# Changing an antibody Fv against an S4 domain-containing protein

The target was an RNA-binding S4 domain-containing protein from Acetobacteraceae.

Target sequence (residues cited without a prefix): MTLFPLSSALCRLGLAGSPQEAQALIRLELVRIDGDRATASASVGYGVTISLRNGPSAVVSRQAMGVR

Starting Fv (heavy chain H:, light chain L:, each numbered sequentially): VH: EVQLVESGGGVVQPGGSLRLSCAASGFTIRNSFMHWVRQAPGKGLEWVSVILPRVDVAYYADSVKGRFSISRDDSKNSLYLQMNSLRTEDTALYYCAKFELTGPDDDDPSPYYNQVWGQGTTVTVSS VL: QSVLTQPPSASGTPGQRVTISCSGSSSNTGSYGINWYQQLPGTAPKLLIYSNSKRPSGVPDRFSGSKSGTSASLAISGLQSEDEADYYCAATDDNLRQVFGGGTKLTVL

This is the structural model for those sequences.
């Protein structure tokens, strides 16, 4: 089962512009994983939806993560 | 080529309202941390507000919370500050600024780690 | 709104090394490091130092920054008359707010 750290997934999906931004979004509780509150240590696999409060969302997919 | 130009300052009476504008060129404001910072005559810098990239989430200094509202219009690449219930202590030069969120442990950011400041627009609140 | 503490003034003679201190707390200095700004009269602030000790392109290496705990220092070596300005330290707290110092007026004697 392939898992990505949440901060890495945020950056690779274009939901955050840097690791510092990703960590700030998580700390400020602006990130949801399939609608649930996320923690800084969270990891995500393919098929989950990551969303930003009042912002965009993306599904963790092989294409979106740039995996072939 | 990266530039911020503020406008909309003026003279108002206490209790009045103004809307400041900040036009950005050379970068996309939606992807940036955009700030307002003010400086009263003869005084230091005071942070006012930030709007976060890609989300409609903003934070405010306690001195302006509930009275000021930051927003952006992505189609015009512009930042705004709506100022209501103005007080004499809001008199200042208002800067629009682009800051980056970095830390000492980051890889070397490019030599283009550039904050961008406008030249400011003056707000005077007097009776 | 919390502030960082700086001395209100500093002075030196041309060629001298001067330092300007900046004191904060863990709650207002955050994890993003300390920035330093120079503000010449009638101009917007100019970034001199970011992330405690890094210099943007175009800033001479006679400007240096350091941080220990929640205290930071800007050092200016080879002081020149054009260095007469106001200097501000700043931090980004954990709520992404900017926290400025009160500023230090540097006089070159």
């Amino acid at each position: 089962m392939t898992l990505f750290p949440l901060s890495s997934a945020l950056c690779r999906l274009g939901l955050a512009g840097s690791p510092q931004e990703a960590q700030a979004l998580i700390r400020l509780e602006l990130v949801r994983i399939d609608g649930d509150r996320a923690t800084a240590s969270a990891s995500v696999g393919y098929g989950v939806t990551i969303s930003l409060r009042n912002g965009p969302s993306a599904v963790v997919s092989r294409q979106a993560m740039g995996v072939r | 080529e990266v530039q911020l130009v503020e406008s909309g300052g003026g003279v108002v009476q206490p209790g009045g309202s103004l809307r400041l504008s900040c036009a950005a060129s050379g970068f996309t404001i939606r992807n940036s941390f955009m700030h307002w910072v003010r400086q009263a005559p003869g005084k230091g810098l005071e942070w006012v507000s930030v709007i976060l990239p890609r989300v409609d989430v903003a934070y405010y200094a306690d001195s302006v919370k509930g009275r000021f509202s930051i927003s952006r219009d992505d189609s015009k690449n512009s930042l705004y500050l709506q100022m209501n219930s103005l007080r004499t202590e809001d008199t200042a030069l208002y800067y629009c600024a682009k800051f980056e969120l970095t830390g000492p442990d980051d890889d070397d950011p490019s030599p283009y780690y550039n904050q961008v400041w406008g030249q400011g627009t003056t707000v005077t609140v007097s009776s | 709104q919390s502030v960082l503490t700086q001395p209100p003034s500093a002075s030196g003679t041309p060629g001298q090394r001067v330092t300007i201190s900046c004191s904060g707390s863990s709650s207002n200095t955050g994890s993003y490091g300390i920035n330093w700004y120079q503000q010449l009269p009638g101009t917007a602030p100019k970034l001199l130092i970011y992330s405690n000790s890094k210099r943007p392109s175009g800033v001479p290496d006679r400007f240096s920054g350091s941080k220990s705990g929640t205290s930071a220092s800007l050092a200016i070596s080879g002081l020149q008359s054009e260095d007469e300005a106001d200097y501000y330290c700043a931090a980004t707290d954990d709520n992404l707010r900017q926290v400025f110092g009160g500023g230090t007026k540097l006089t070159v004697l």

All structures and binding outcomes here were computed, not measured.

## 1. H:P53V/H:L101M

The model said H:P53V/H:L101M greatly weakened the interface. In the starting design, H:Pro53 grazed Glu21 and H:Leu101 rested against Gln20, but the variant could not be placed reliably. Losing the rigid proline may have loosened CDR-H2, although the methionine could also have been responsible.

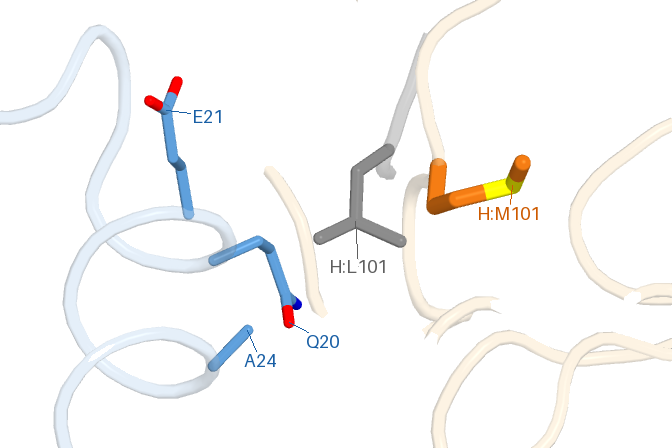
H:L101M overlaid on the parent's pose near Gln20, Glu21 and Ala24, with the old side chain gray, the new one orange and target residues blue. The close-ups each come from a single predicted structure, whose polar contacts are dashed; only those that persist from model to model count as bonds in the text.

## 2. H:V55F/H:D56A

All told, the H:V55F/H:D56A variant was predicted to bind far more weakly. In CDR-H2, H:Val55 had packed against Leu52, while H:Asp56 shared a backbone-to-backbone hydrogen bond with Asn54. No dependable binding mode emerged afterward. Alanine retains those backbone atoms, so crowding by phenylalanine or a shifted loop seemed plausible.

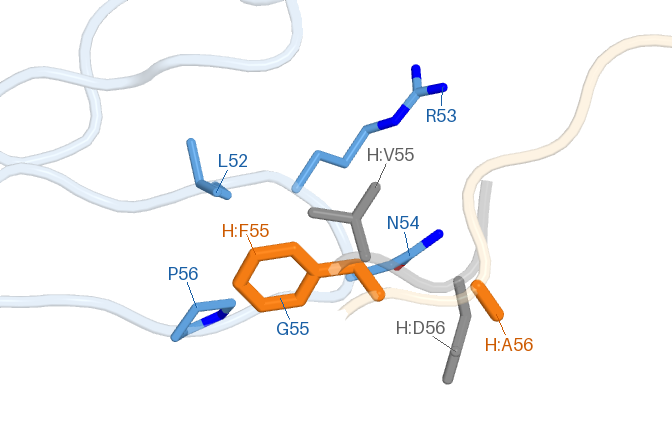
H:V55F/H:D56A overlaid on the parent's pose beside target residues Leu52 through Pro56.

## 3. H:I29L/H:V57I

Versus the parent sequence, H:I29L/H:V57I was predicted to bind better. H:Ile57 kept valine's contact with Leu30 and also reached Asn54, while nearby H:Val55 gained Gly55. Position H:29, in CDR-H1, had no lasting target contact before or after. Isoleucine's extra carbon probably improved the fit, though its effect was not isolated. Both changes were carried forward.

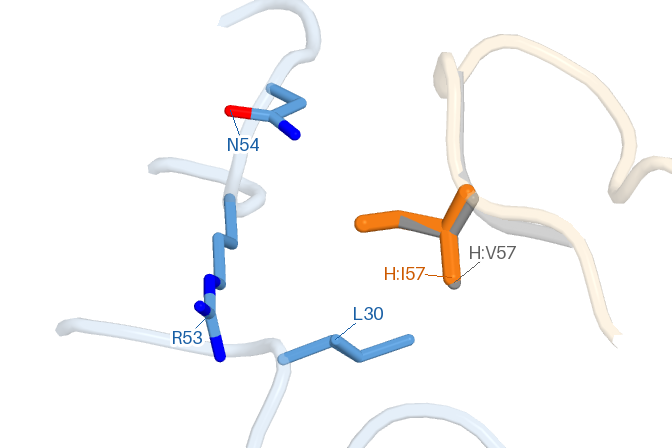
H:V57I beside target residues Leu30, Arg53 and Asn54.

## 4. H:D106I/L:L96D

According to the model, H:D106I/L:L96D severely weakened the interface. H:Asp106 had touched and hydrogen-bonded to Gln20, and L:Leu96 of CDR-L3 had lain against Leu28. The variant's placement was uncertain. Either mismatch could have hurt: isoleucine's side chain cannot hydrogen-bond, and aspartate is costly to bury against leucine.

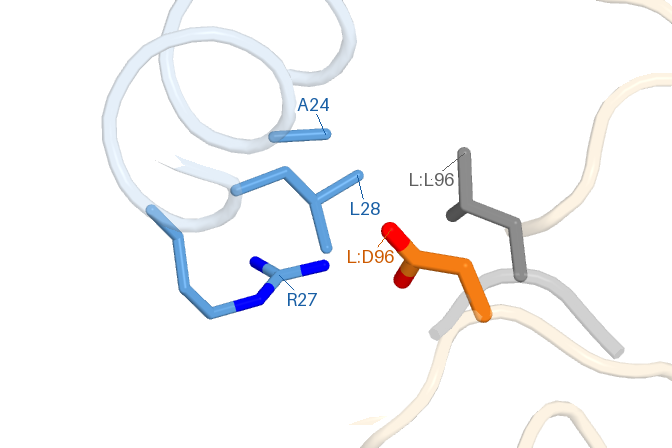
L:L96D overlaid on the parent's pose near target residues Ala24, Arg27 and Leu28.

## 5. H:R54L/H:Y59F

Overall, the H:R54L/H:Y59F variant was expected to bind much more weakly. H:Arg54 had formed a salt bridge with Glu21 and contacted Pro56. Leucine touched Leu15, Leu52 and Pro56 but offered no charge, while H:Phe59 preserved the contact with Leu28.

H:Leu101 gained Glu21, yet H:Val55 lost Gly55, and both H:Asp56 and H:Ile57 lost their hold on Asn54. The new hydrophobic packing apparently could not make up for the salt bridge and these neighbouring contacts.

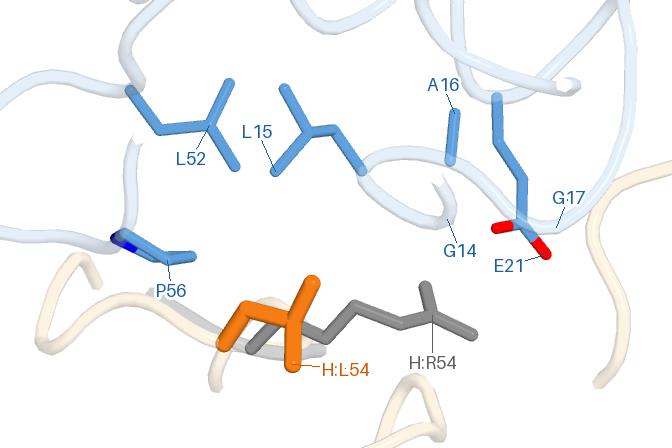
H:R54L among target residues Leu15, Glu21, Leu52 and Pro56.

## 6. H:Y59I/H:L101R

Compared with the parent sequence, H:Y59I/H:L101R had far worse predicted binding. H:Tyr59 had leaned on Leu28 and H:Leu101 on Gln20, and the model found no convincing arrangement for their replacements. Isoleucine may have lacked the ring's reach, or the long, charged arginine may have fitted poorly in CDR-H3.

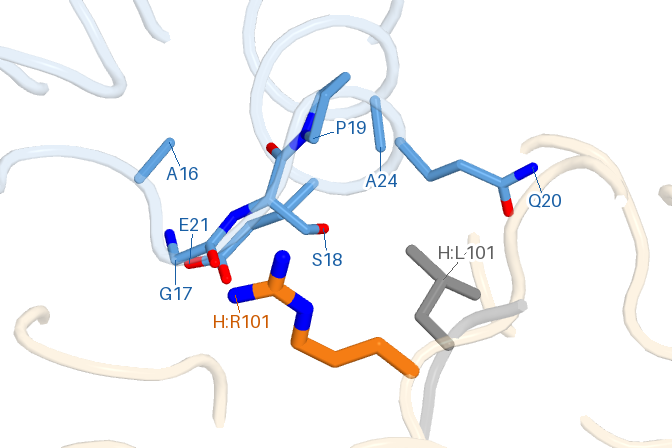
H:L101R overlaid on the parent's pose near target residues Ser18, Gln20 and Glu21.

## 7. H:Y59L/L:Y32S

The model indicated that H:Y59L/L:Y32S weakened the interface sharply. H:Tyr59 had met Leu28, and L:Tyr32 of CDR-L1 had hydrogen-bonded to Arg27. Neither replacement held a steady contact, suggesting that these shorter side chains could not span the gaps. The H:Val55 contact with Gly55 and the H:Asp56 backbone bond with Asn54 also disappeared.

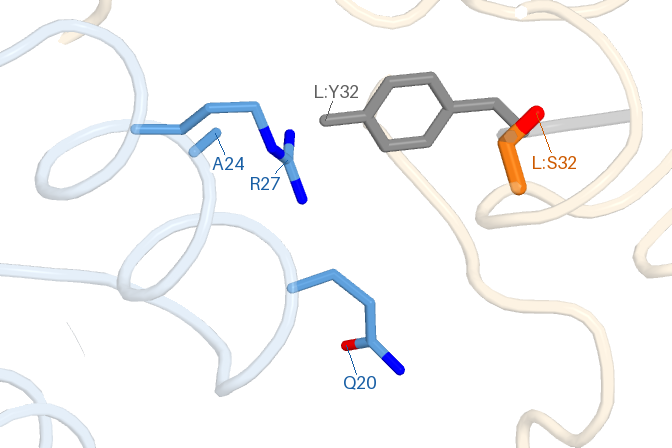
L:Y32S beside target residues Gln20, Ala24 and Arg27.

## 8. H:G103A/H:Y112G

Taken as a whole, the H:G103A/H:Y112G variant was predicted to bind more strongly. Within CDR-H3, H:Ala103 only brushed Gln20, as glycine had, and neither residue at H:112 engaged the target steadily. Elsewhere, H:Asp56 gained a further backbone hydrogen bond to Asn54. Contacts at the changed positions did not explain the improvement, which may have come from loop shape. Both changes entered the parent sequence.

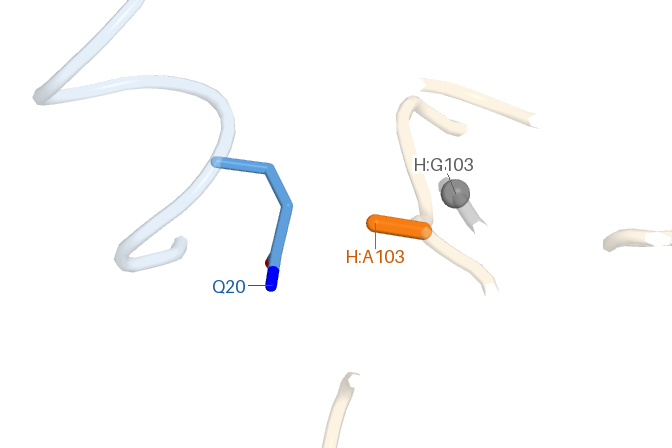
H:G103A beside target residue Gln20.

## 9. H:Y59R/L:Y32D

Against the new parent sequence, H:Y59R/L:Y32D was computed to bind far worse. H:Arg59 only skimmed Leu28, where tyrosine had packed, and L:Asp32 lost the hydrogen bond to Arg27. H:Asp56 also lost its added bond to Asn54, and H:Ile57 its contact with Arg53. Aspartate might seem a natural partner for Arg27, but it was probably too short to reach.

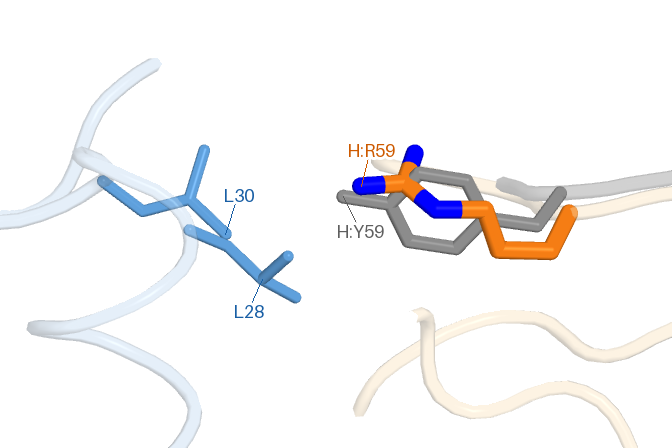
H:Y59R beside target residues Leu28 and Leu30.

## 10. L:D94W

In the model, L:D94W alone greatly weakened the interface. L:Asp94 had made a backbone hydrogen bond to Arg27, whereas the variant had no reliable pose. Even a backbone contact can depend on the side chain: aspartate may have shaped CDR-L3 or complemented Arg27's charge, or tryptophan may simply have been too large.

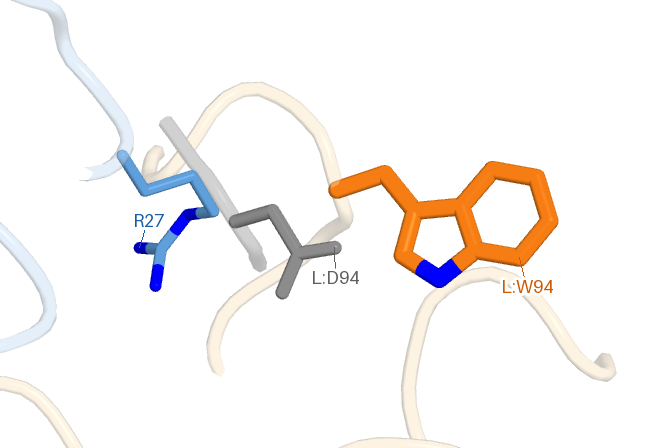
L:D94W overlaid on the parent's pose beside target residue Arg27.

## 11. H:F33R/H:D56S

All told, predicted binding was much weaker for the H:F33R/H:D56S variant. H:Phe33 of CDR-H1 had pressed against Glu21, and H:Asp56 had made backbone bonds with Asn54. The new complex was too uncertain to interpret. Arginine might have competed with H:Arg54 for Glu21, or serine might have supported CDR-H2 less well.

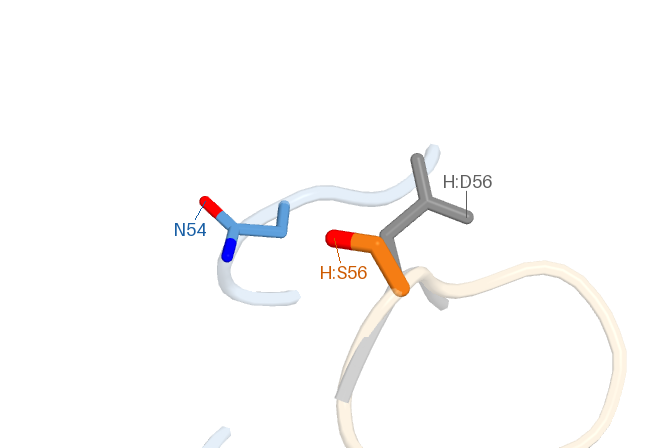
H:D56S overlaid on the parent's pose beside target residue Asn54.

## 12. H:R54H/H:A103L

Relative to the parent sequence, H:R54H/H:A103L was expected to bind far worse. H:Arg54 had paired with Glu21 and H:Ala103 had grazed Gln20, but no trustworthy pose remained. Histidine, shorter and mostly neutral, was unlikely to sustain the salt bridge, though leucine's bulk could also have interfered.

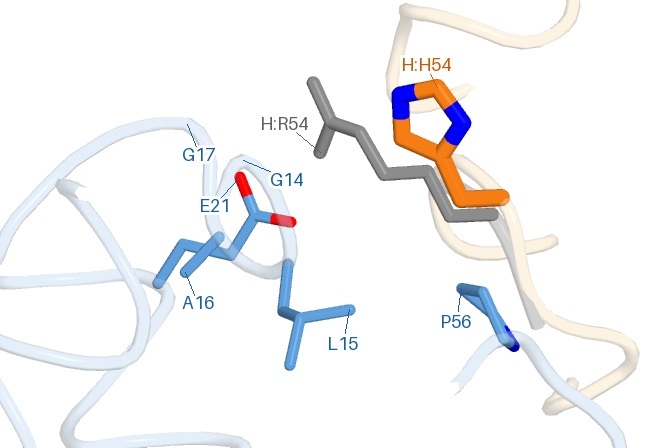
H:R54H overlaid on the parent's pose near target residues Leu15, Glu21 and Pro56.

## 13. H:L52F/H:D106S

The model said H:L52F/H:D106S weakened the interface. H:Leu52 had scarcely reached the target's Leu30, whereas phenylalanine packed against Leu25, Leu28 and Leu30. However, H:Ser106 lost aspartate's hydrogen bond to Gln20 and merely brushed it. H:Tyr59 lost Leu28, and H:Asp56 its added bond to Asn54. The new ring may have displaced its neighbour, so more local packing need not have helped.

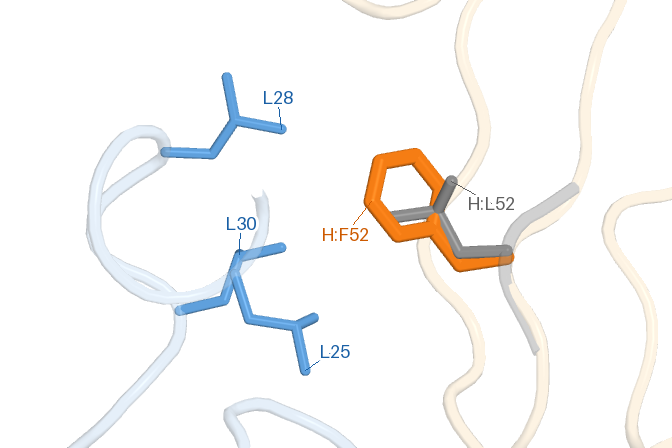
H:L52F beside target residues Leu25, Leu28 and Leu30.

## 14. L:N95Y

Overall, the L:N95Y variant was predicted to bind more strongly. In CDR-L3, L:Asn95 had hardly touched Leu28, while tyrosine settled against it. A broad aromatic face probably suited this hydrophobic residue better than a small amide did. Made alone, this change could be credited with the gain, and it was kept.

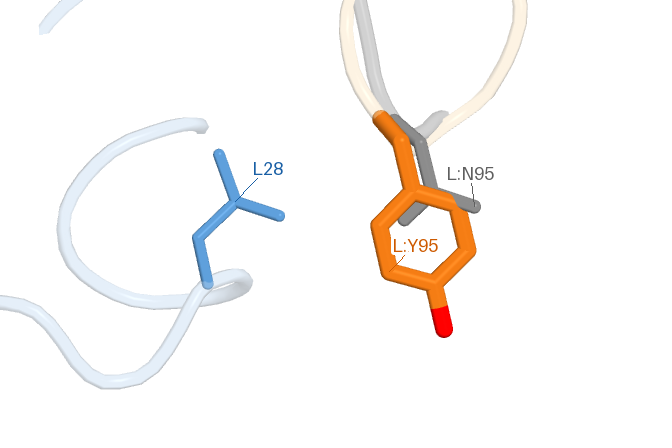
L:N95Y beside target residue Leu28.

## 15. H:F33M/H:R54W

Versus the parent sequence, H:F33M/H:R54W had far worse modelled binding. H:Phe33 had rested on Glu21, while H:Arg54 formed the salt bridge to it and contacted Leu15 and Pro56. The variant could not be positioned with confidence. Tryptophan's bulk and lack of charge were plausible causes, as was losing the phenylalanine ring.

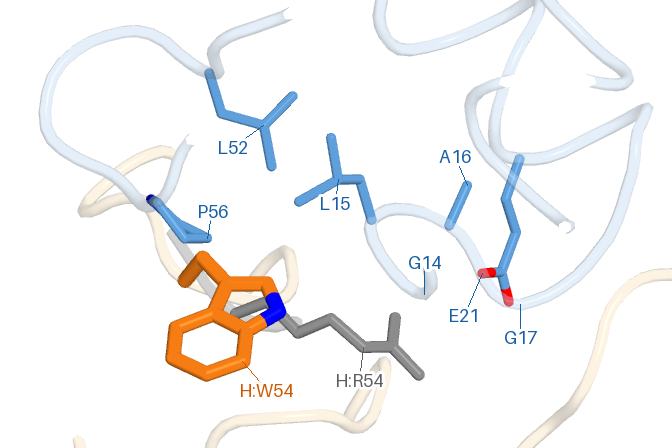
H:R54W overlaid on the parent's pose near target residues Leu15, Glu21, Leu52 and Pro56.

## The resulting design

The best design was variant 14, carrying H:I29L/H:V57I/H:G103A/H:Y112G/L:N95Y. It was predicted to bind far better than the start, and its interface was modelled with confidence.

Final sequence: VH: EVQLVESGGGVVQPGGSLRLSCAASGFTLRNSFMHWVRQAPGKGLEWVSVILPRVDIAYYADSVKGRFSISRDDSKNSLYLQMNSLRTEDTALYYCAKFELTAPDDDDPSPGYNQVWGQGTTVTVSS VL: QSVLTQPPSASGTPGQRVTISCSGSSSNTGSYGINWYQQLPGTAPKLLIYSNSKRPSGVPDRFSGSKSGTSASLAISGLQSEDEADYYCAATDDYLRQVFGGGTKLTVL

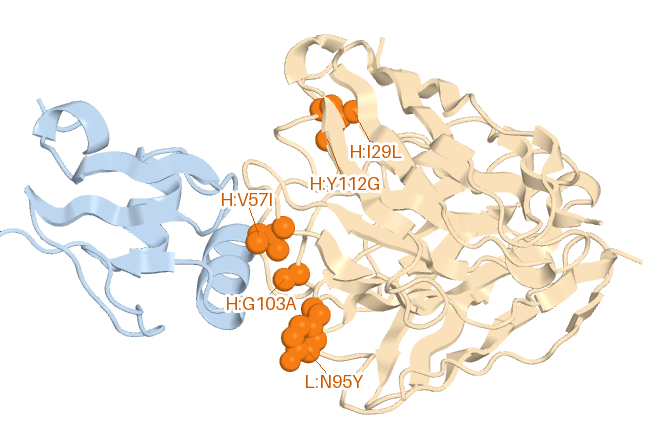
The final complex, with the target pale blue, the binder pale orange and side chains that differ from the start as orange spheres.

## What this target wants from a binder

The predictions favored a long, positive side chain at H:Arg54 to pair with Glu21, with the H:Phe33 ring alongside. Further along CDR-H2, they favored compact H:Val55 against Leu52 and Gly55, H:Asp56 making backbone bonds with Asn54, and hydrophobic H:Ile57 against Leu30, Arg53 and Asn54.

On the target's helical surface, they favored aromatic or hydrophobic residues around Leu28: H:Tyr59, L:Tyr95 and L:Leu96. Arg27 took hydrogen bonds from L:Tyr32 and L:Asp94, while Gln20 paired with nonpolar H:Leu101 and polar H:Asp106.

The predictions argued against removing the charge at H:54, shortening the tyrosines at H:59 and L:32, placing charges beside Leu28, or adding bulky rings at H:55 or L:94. Most of these lessons were inferred from paired changes, since only L:D94W and L:N95Y were isolated. Broadly, the model favored extending hydrophobic packing while keeping the existing salt bridge and hydrogen bonds.